# Redesigning a minibinder for a cupin protein, one substitution at a time

The target is a cupin type-2 domain-containing protein from Pseudomonadota.

Target sequence: MARTRVVRNGEGAVVAPWRVKSSGDLSDGRFDLMVGEVPYRSGPPLHRHEDQEDTFYVLEGVLTVQGDDEIFEAGPGDFVTFPPGVAHTFDNLEPGQPPVRVLNIMTPGGYDRAIAAFNELGAQMADLAKAQAVGKRFKVEIVGPPIHEKLG

Starting binder sequence: MKKKYSLSEKELDQAFAQIFMKSAAYLIELDKAPKKDKKKRKELMGKIVKKFRESGLSDELALELIEYAKEKGPKDKDKEVFDTLKELLKEE

Structure prediction before any mutation:
Amino acid sequence: MARTRVVRNGEGAVVAPWRVKSSGDLSDGRFDLMVGEVPYRSGPPLHRHEDQEDTFYVLEGVLTVQGDDEIFEAGPGDFVTFPPGVAHTFDNLEPGQPPVRVLNIMTPGGYDRAIAAFNELGAQMADLAKAQAVGKRFKVEIVGPPIHEKLG
Amino acid sequence: MKKKYSLSEKELDQAFAQIFMKSAAYLIELDKAPKKDKKKRKELMGKIVKKFRESGLSDELALELIEYAKEKGPKDKDKEVFDTLKELLKEE
């Protein structure tokens, strides 16, 4: 029998760097939801998802985002979504700004497991074929550097 | 006797994966760069070293992560890359 689920502030599994509030495993693949912080110049590489929409809602601070060739800022309360196939990334580029707090939603879910799989590779990430196999399994492709490496 | 590592293997694996994920574009370029193009390869490895430093780790811990990856990482990977990364970290 399905029941109401509550995950309190500060609770949820840590799949670094994210705190998972709802895994796709719990929603029958409908979505996953994670909360995280983006320290200064800590954003990920430019990437794309083959069949997931990647959504960000900014909770605190100003997030710099890239979708395809467009770079712009999103502040608290702003909503950014990247449809499947769009190359995208995000970063904290404001000097002196505390970590930006964001909520991430993936539809359909399963990206929390992709992050876990990359973390589990650990030192084997240096074997690019193994890292690429994880990306292929989860239909995510790295296509460029982080924003902070392009803008300095 | 010197401890092998100051962090657990799980902690080292997680830290390494996060730093390498942020360096993925440079790692892809390094894998494609001809071995004879020493200038380009050193430039890319320098960018990877910068990511280790930007992680907030002490130089000692960053060296520990690289040594851990050399030991526990892919056995057929060119170990010269790890040795070069360690040398570049010490120079800066």
């Amino acid at each position: 029998m399905a029941r109401t689920r509550v995950v309190r502030n500060g609770e949820g599994a840590v799949v670094a760097p994210w705190r998972v509030k709802s895994s796709g495993d719990l929603s029958d693949g409908r979505f996953d939801l994670m909360v995280g912080e983006v320290p200064y110049r800590s954003g990920p590489p430019l990437h794309r998802h083959e069949d997931q929409e990647d959504t960000f809602y900014v909770l605190e601070g100003v997030l710099t985002v890239q979708g395809d060739d467009e770079i712009f800022e999103a502040g608290p309360g702003d909503f950014v979504t990247f449809p499947p196939g769009v190359a995208h990334t995000f970063d904290n580029l404001e000097p002196g700004q505390p970590p930006v707090r964001v909520l991430n939603i993936m539809t359909p879910g399963g990206y929390d497991r992709a992050i876990a799989a990359f973390n589990e590779l650990g030192a084997q990430m240096a074997d690019l074929a193994k890292a690429q196999a994880v990306g292929k399994r989860f239909k995510v492709e790295i296509v460029g550097p982080p924003i902070h490496e392009k803008l300095g | 006797m010197k401890k092998k590592y100051s962090l657990s293997e799980k902690e080292l694996d997680q830290a390494f994966a996060q730093i390498f994920m942020k360096s993925a574009a440079y790692l892809i370029e390094l894998d494609k760069a001809p071995k004879k193009d020493k200038k380009k390869r050193k430039e890319l490895m320098g960018k990877i070293v910068k990511k280790f430093r930007e992680s907030g780790l002490s130089d000692e811990l960053a060296l520990e992560l690289i040594e851990y990856a050399k030991e526990k990482g892919p056995k057929d990977k060119d170990k010269e890359v790890f040795d070069t990364l360690k040398e570049l970290l010490k120079e800066e």

All structures and substitution effects here come from computer predictions, not measurements.

## 1. Asp13→Ile

Asp13, in the binder's first helix, rests against the target's Gly122 and hydrogen-bonds to the backbone of Ala123. The thing to know about Asp13→Ile is that it greatly weakens the predicted interaction.

The variant has no reliable bound arrangement, and Asp13 stays. Isoleucine's side chain cannot form the hydrogen bond, which may be part of the cost.

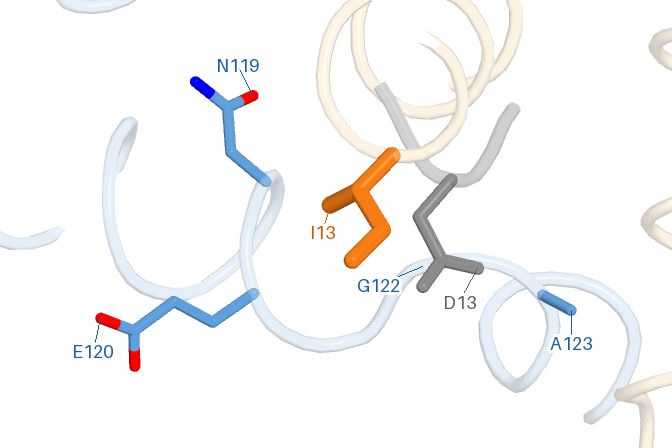
Asp13→Ile, with the old side chain in gray, the new one in orange, and target residues Asn119, Glu120, Gly122 and Ala123 in blue. The close-ups each come from a single predicted structure, whose polar contacts are dashed; the text counts only contacts that most of the models share.

## 2. Ala17→Phe

One turn along the helix, the binder's Ala17 touches the target's Asn119. Ala17→Phe goes down as probably a worse binder in the prediction.

The binder can no longer be placed with confidence, so the substitution is dropped. An aromatic ring may need more room than this spot offers.

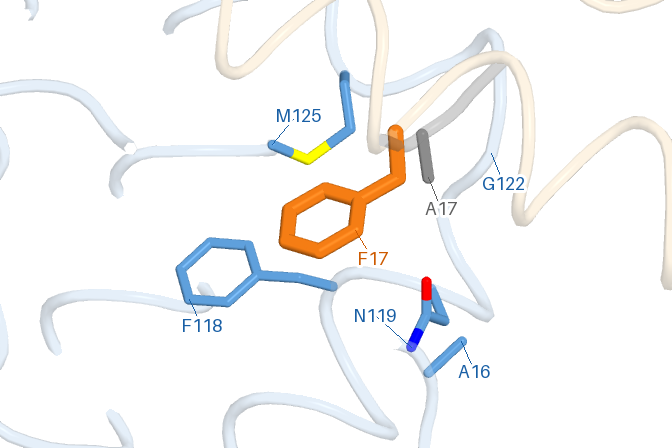
Ala17→Phe among target residues Ala16, Phe118, Asn119, Gly122 and Met125.

## 3. Tyr68→Ile

Tyr68, in the binder's third helix, leans on the target's Ala123. In summary, Tyr68→Ile is predicted to be a neutral change.

Isoleucine only grazes Ala123. Elsewhere, the binder gains some packing, including Ile28 against the target's Leu128, but loses the hydrogen bonds from Asp13 and Lys72 and the contact of Phe16 with the target's Ala126. These shifts may roughly cancel. Tyr68 is retained.

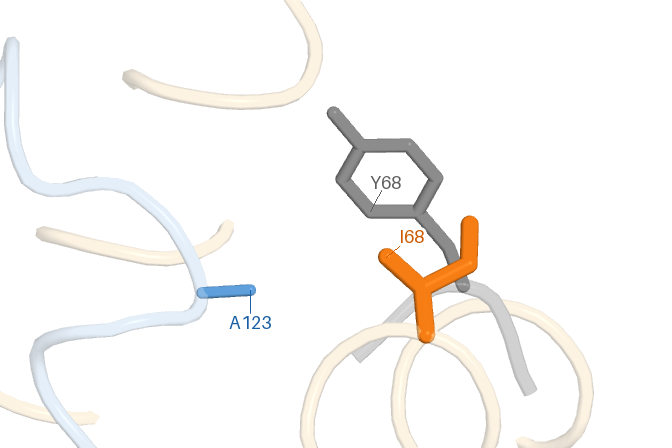
Tyr68→Ile beside the target's Ala123.

## 4. Ala69→Met

The binder's neighboring Ala69 makes only glancing contact with the target's Ala123. When Ala69→Met is evaluated for predicted binding, the call is strongly unfavorable.

No dependable complex emerges, and alanine stays. Methionine might crowd either the target or the binder's own helices: a light contact need not mean spare room.

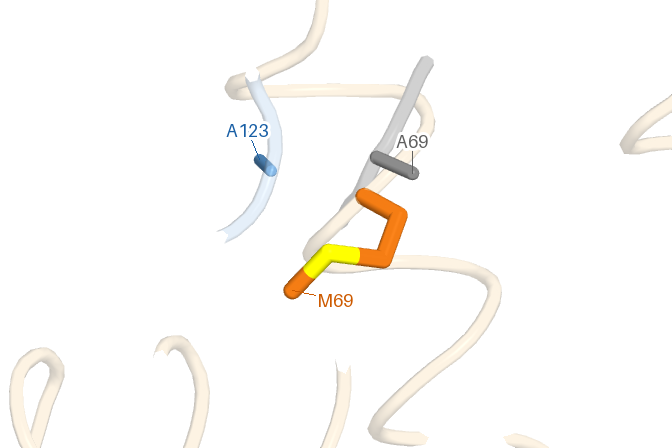
Ala69→Met near the target's Ala123.

## 5. Ala17→Lys

This variant puts a long, positively charged side chain at the binder's Ala17, which touches the target's Asn119. Incorporating Ala17→Lys is expected to reduce affinity sharply.

The docking is too uncertain to interpret, and the substitution is discarded. Lysine and phenylalanine differ chemically but are both much larger than alanine, suggesting a size limit.

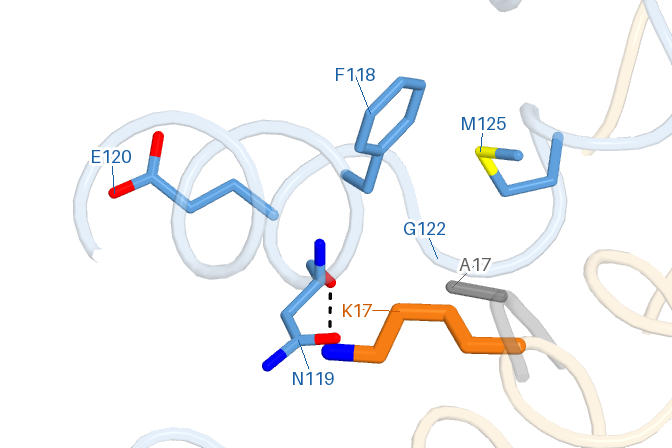
Ala17→Lys with target residues Phe118, Asn119, Glu120, Gly122 and Met125.

## 6. Pro74→Trp

Pro74 sits in a binder loop, against the target's Gln124, Ala126 and Asp127. Compared with the best design so far, still the starting sequence, Pro74→Trp produces looser predicted binding.

The variant finds no convincing position on the target and is set aside. Tryptophan may be too bulky for a loop that approaches the target so closely.

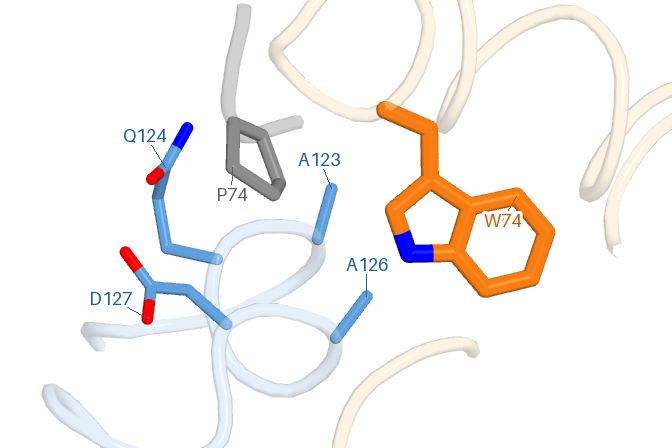
Pro74→Trp, with the variant laid onto the earlier design's pose beside target residues Ala123, Gln124, Ala126 and Asp127.

## 7. Lys72→Val

Lys72, late in the binder's third helix, hydrogen-bonds through its backbone to the target's Gln124. The main point about Lys72→Val is that it strengthens the modelled interaction.

Valine keeps that backbone bond, while the binder's Gly73 loses its own bond to Gln124. The contacts do not explain the gain, though a compact nonpolar side chain may suit the target's nearby Ala123. Val72 is carried forward.

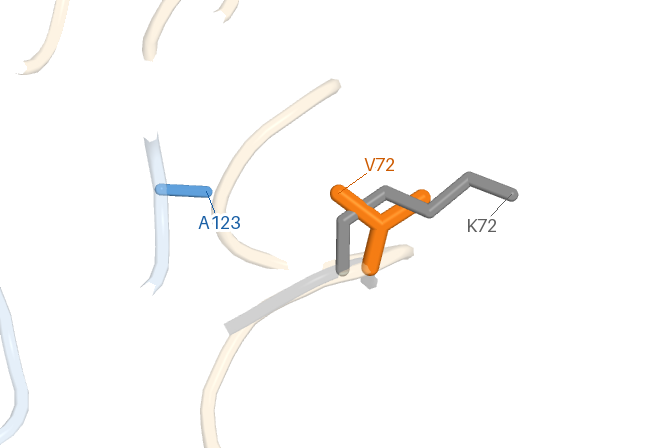
Lys72→Val next to the target's Ala123.

## 8. Pro74→Leu

Leucine now replaces the binder's loop proline, which lies against the target's Gln124, Ala126 and Asp127. The prediction marks Pro74→Leu as probably a much worse binder.

There is no trustworthy bound structure, and the substitution is dropped. Crowding is again plausible, but leucine is smaller than tryptophan and costs more, so shape or the new Val72 background may also matter.

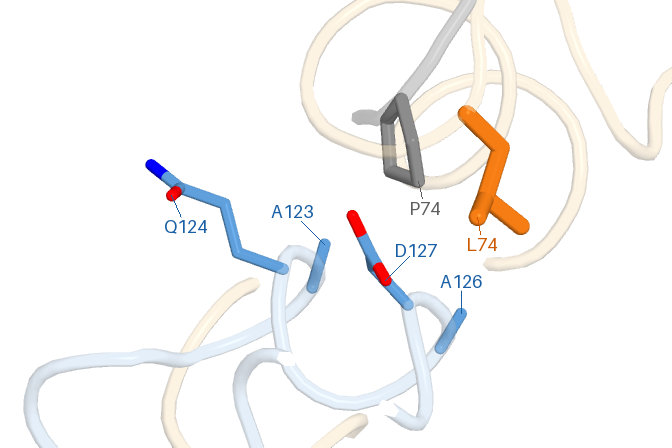
Pro74→Leu facing target residues Ala123, Gln124, Ala126 and Asp127.

## 9. Asp13→Glu

The binder's Asp13 contacts the target's Gly122 and the backbone of Ala123. Glutamate keeps its charge and adds one carbon of length. The predicted result for Asp13→Glu is a major setback.

The binder's placement becomes uncertain, so aspartate stays. Taken with the isoleucine variant, this suggests that the site needs a hydrogen-bonding group at a particular distance, and that charge alone is not enough.

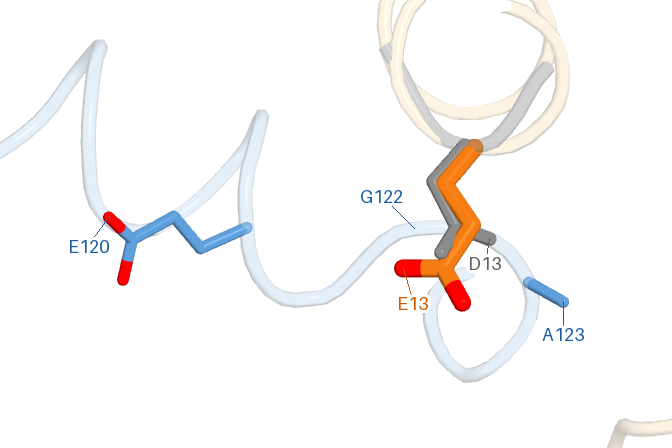
Asp13→Glu beside target residues Glu120, Gly122 and Ala123.

## 10. Ile28→Trp

Ile28, in the binder's first helix, makes a hydrophobic contact with the target's Ile142. For its effect on computed binding, Ile28→Trp is judged unfavorable.

Tryptophan keeps Ile142, reaches the target's Leu128 and Ala131, and hydrogen-bonds to the backbone of Met125. Other contacts shift both ways: among the losses are the binder's Asp13 hydrogen bond, Phe16 against the target's Ala126, and Met21 against the target's Met125. The large ring seems to win local contacts by disturbing the rest of the helix's fit. Ile28 stays.

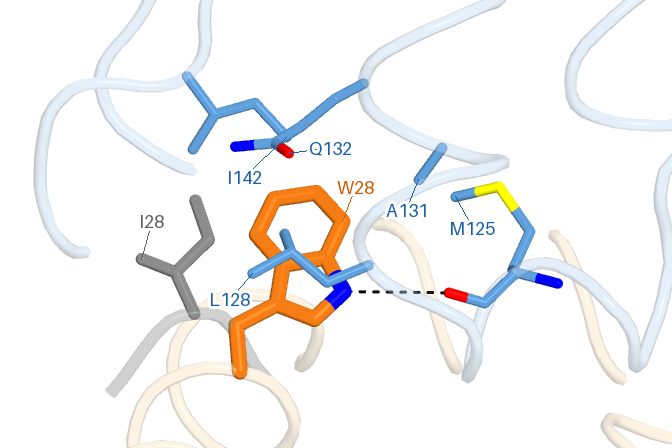
Ile28→Trp among target residues Met125, Leu128, Ala131, Gln132 and Ile142.

## 11. Pro74→Ala

This variant puts alanine at the binder's Pro74, opposite the target's Gln124, Ala126 and Asp127. Incorporating Pro74→Ala is predicted to boost affinity.

Alanine merely brushes Ala126, but contacts appear farther away: the binder's Ala25, Tyr26 and Lys51 settle against the target's Gly144, Pro145 and Glu149, respectively. The binder's Ala17 leaves the target's Asn119. A small residue without proline's rigid ring may let the binder seat better, in a way leucine and tryptophan cannot. Ala74 joins Val72.

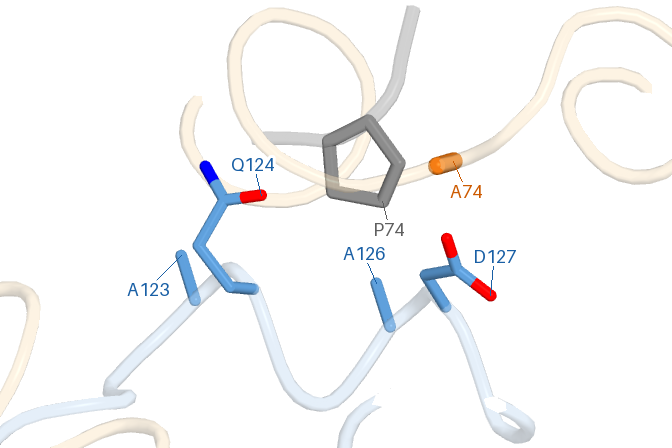
Pro74→Ala opposite target residues Ala123, Gln124, Ala126 and Asp127.

## 12. Phe82→Asp

Phe82, in the binder's fourth helix, presses on the target's Ala126. Against the best design so far, Phe82→Asp gives far looser modelled binding.

No clear binding mode is found, and phenylalanine stays. Swapping a large nonpolar ring for a short charged group probably removes packing against the target, and may also unsettle the binder's core.

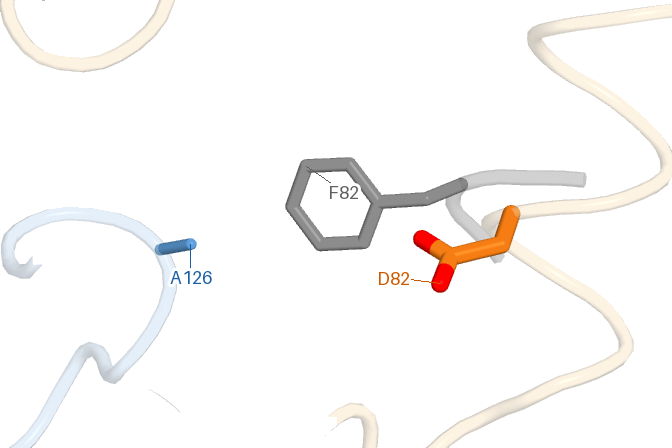
Phe82→Asp, with the variant laid onto the earlier design's pose near the target's Ala126.

## 13. Tyr26→Arg

Tyr26, in the binder's first helix, touches the target's Pro145 and Glu149 and hydrogen-bonds to the latter. What matters about Tyr26→Arg is that it strengthens the predicted interaction.

Arginine still lies against Pro145 and now forms a salt bridge with Glu149. The binder's Ala17 also gains contact with the target's Gly122. The likely advantage is that arginine's carbon stem preserves packing while its positive tip complements the glutamate. Arg26 is kept.

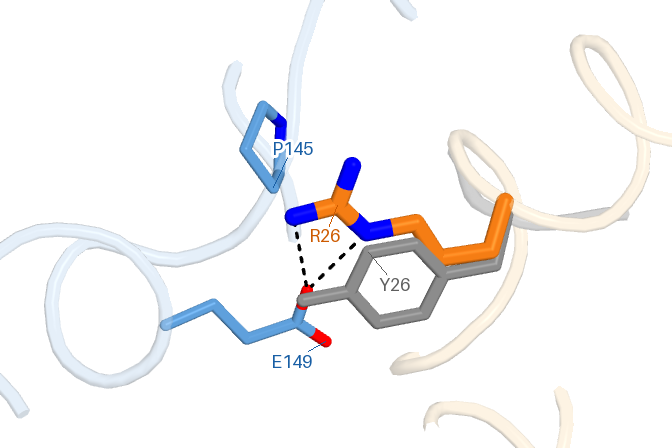
Tyr26→Arg with the target's Pro145 and Glu149.

## 14. Ala17→Lys

With Arg26, Val72 and Ala74 in place, the binder's Ala17 now rests on the target's Gly122. In this setting, Ala17→Lys is computed to be probably a much worse binder.

This time the contacts are readable. Lysine touches the target's Phe118, Asn119 and Met125 and hydrogen-bonds to Asn119, but the binder's Met21 loses Phe118. It may be displacing a more valuable hydrophobic contact, consistent with limited room here. Ala17 stays.

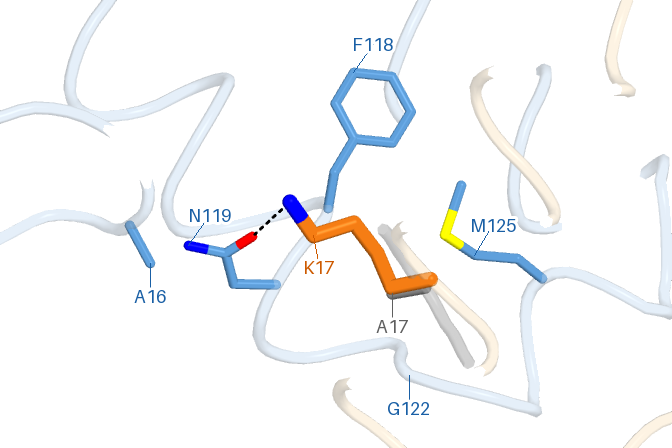
Ala17→Lys among target residues Ala16, Phe118, Asn119, Gly122 and Met125.

## 15. Gln18→Phe

In the best design so far, Gln18 on the first helix only just reaches the target's Ala16. Gln18→Phe amounts to a large predicted setback.

Phenylalanine finds no consistent partner on the target, although the binder's Leu27 gains contact with the target's Leu128. These changes do not account for so large a drop; an exposed nonpolar ring may simply suit the spot less than an amide. Gln18 is retained.

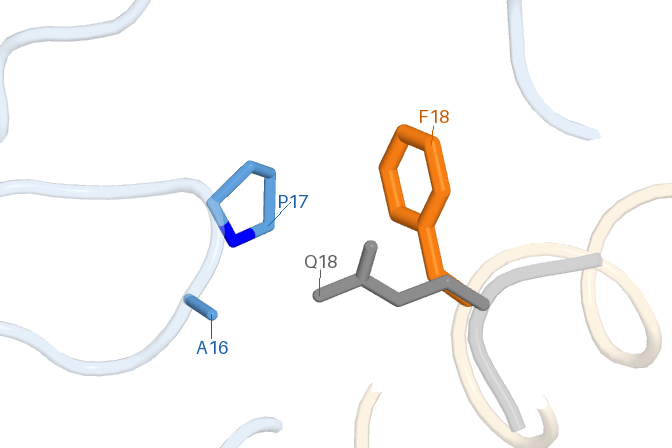
Gln18→Phe near the target's Ala16 and Pro17.

## 16. Ala25→Lys

Ala25, in the binder's first helix, sits against Gly144 in a target strand. The verdict on Ala25→Lys is strongly unfavorable for predicted binding.

The variant cannot be docked reliably and is dropped. Alanine facing glycine allows two backbones to come very close, probably leaving no space for lysine.

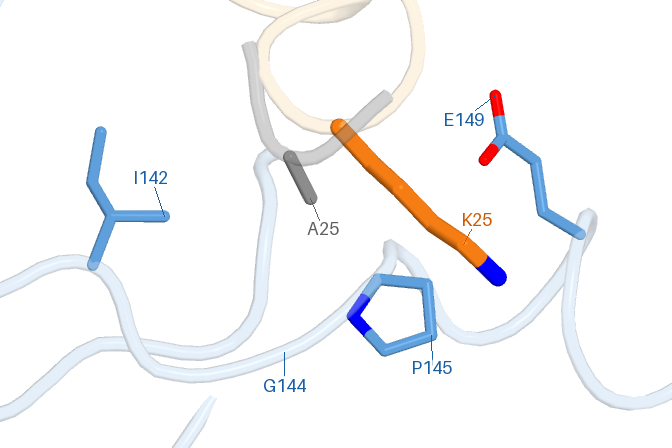
Ala25→Lys facing target residues Ile142, Gly144, Pro145 and Glu149.

## 17. Leu27→Met

Leu27, also in the binder's first helix, lightly touches the target's Leu128. Incorporating Leu27→Met is expected to raise affinity.

Methionine touches Leu128 just as lightly, so the contacts offer no explanation. Its flexible, unbranched side chain might fit better within the binder. Met27 is kept.

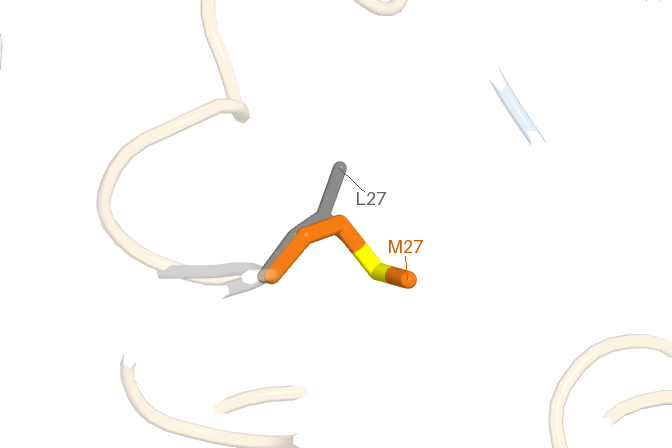
Leu27→Met, with no target residue close enough to be drawn.

## The resulting design

The best design overall carries Tyr26→Arg + Leu27→Met + Lys72→Val + Pro74→Ala. It is predicted to bind far better than the starting design, with a confidently modelled interface.

Final binder sequence: MKKKYSLSEKELDQAFAQIFMKSAARMIELDKAPKKDKKKRKELMGKIVKKFRESGLSDELALELIEYAKEVGAKDKDKEVFDTLKELLKEE

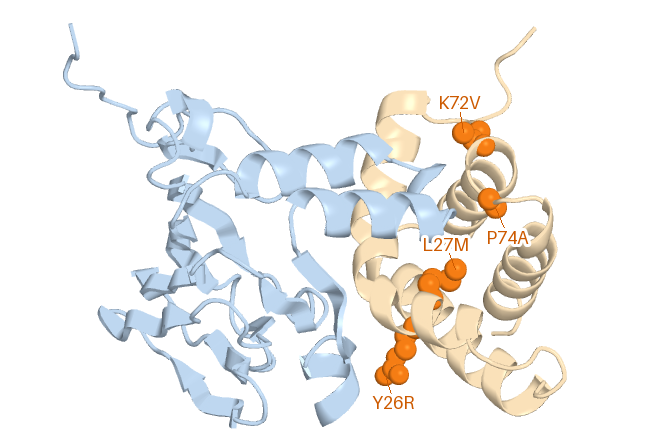
The final complex, with the target in pale blue, the binder in pale orange, and the side chains that differ from the start as orange spheres.

## What this target wants from a binder

The predictions favor a largely nonpolar face on the binder's first helix. Its Phe16, Phe20 and Met21 cover the target's Phe118, Ala123, Met125 and Ala126, helped by Phe82 from the fourth helix. The binder's Ala24 and Ile28 meet the target's Ile142. Of these binder positions, only 28 and 82 are tested by substitution, and they prefer isoleucine to tryptophan and phenylalanine to aspartate.

Around that face, they favor well-placed polar groups: a short aspartate at binder position 13 for the target's Ala123 backbone, and arginine at 26 for its Glu149. The binder's Lys51, Glu54 and Lys75 add untested salt bridges to the target's Glu149, Arg41 and Asp127, respectively.

Where the binder approaches closely, they favor compact side chains: alanine at 17, 25 and 74, and valine at 72. Alanine at 69, glutamine at 18 and methionine at 27 are also preferred, for less evident reasons. Avoid adding bulk at the close approaches, putting an acid at 82, or gaining contacts at one residue at the expense of the wider fit.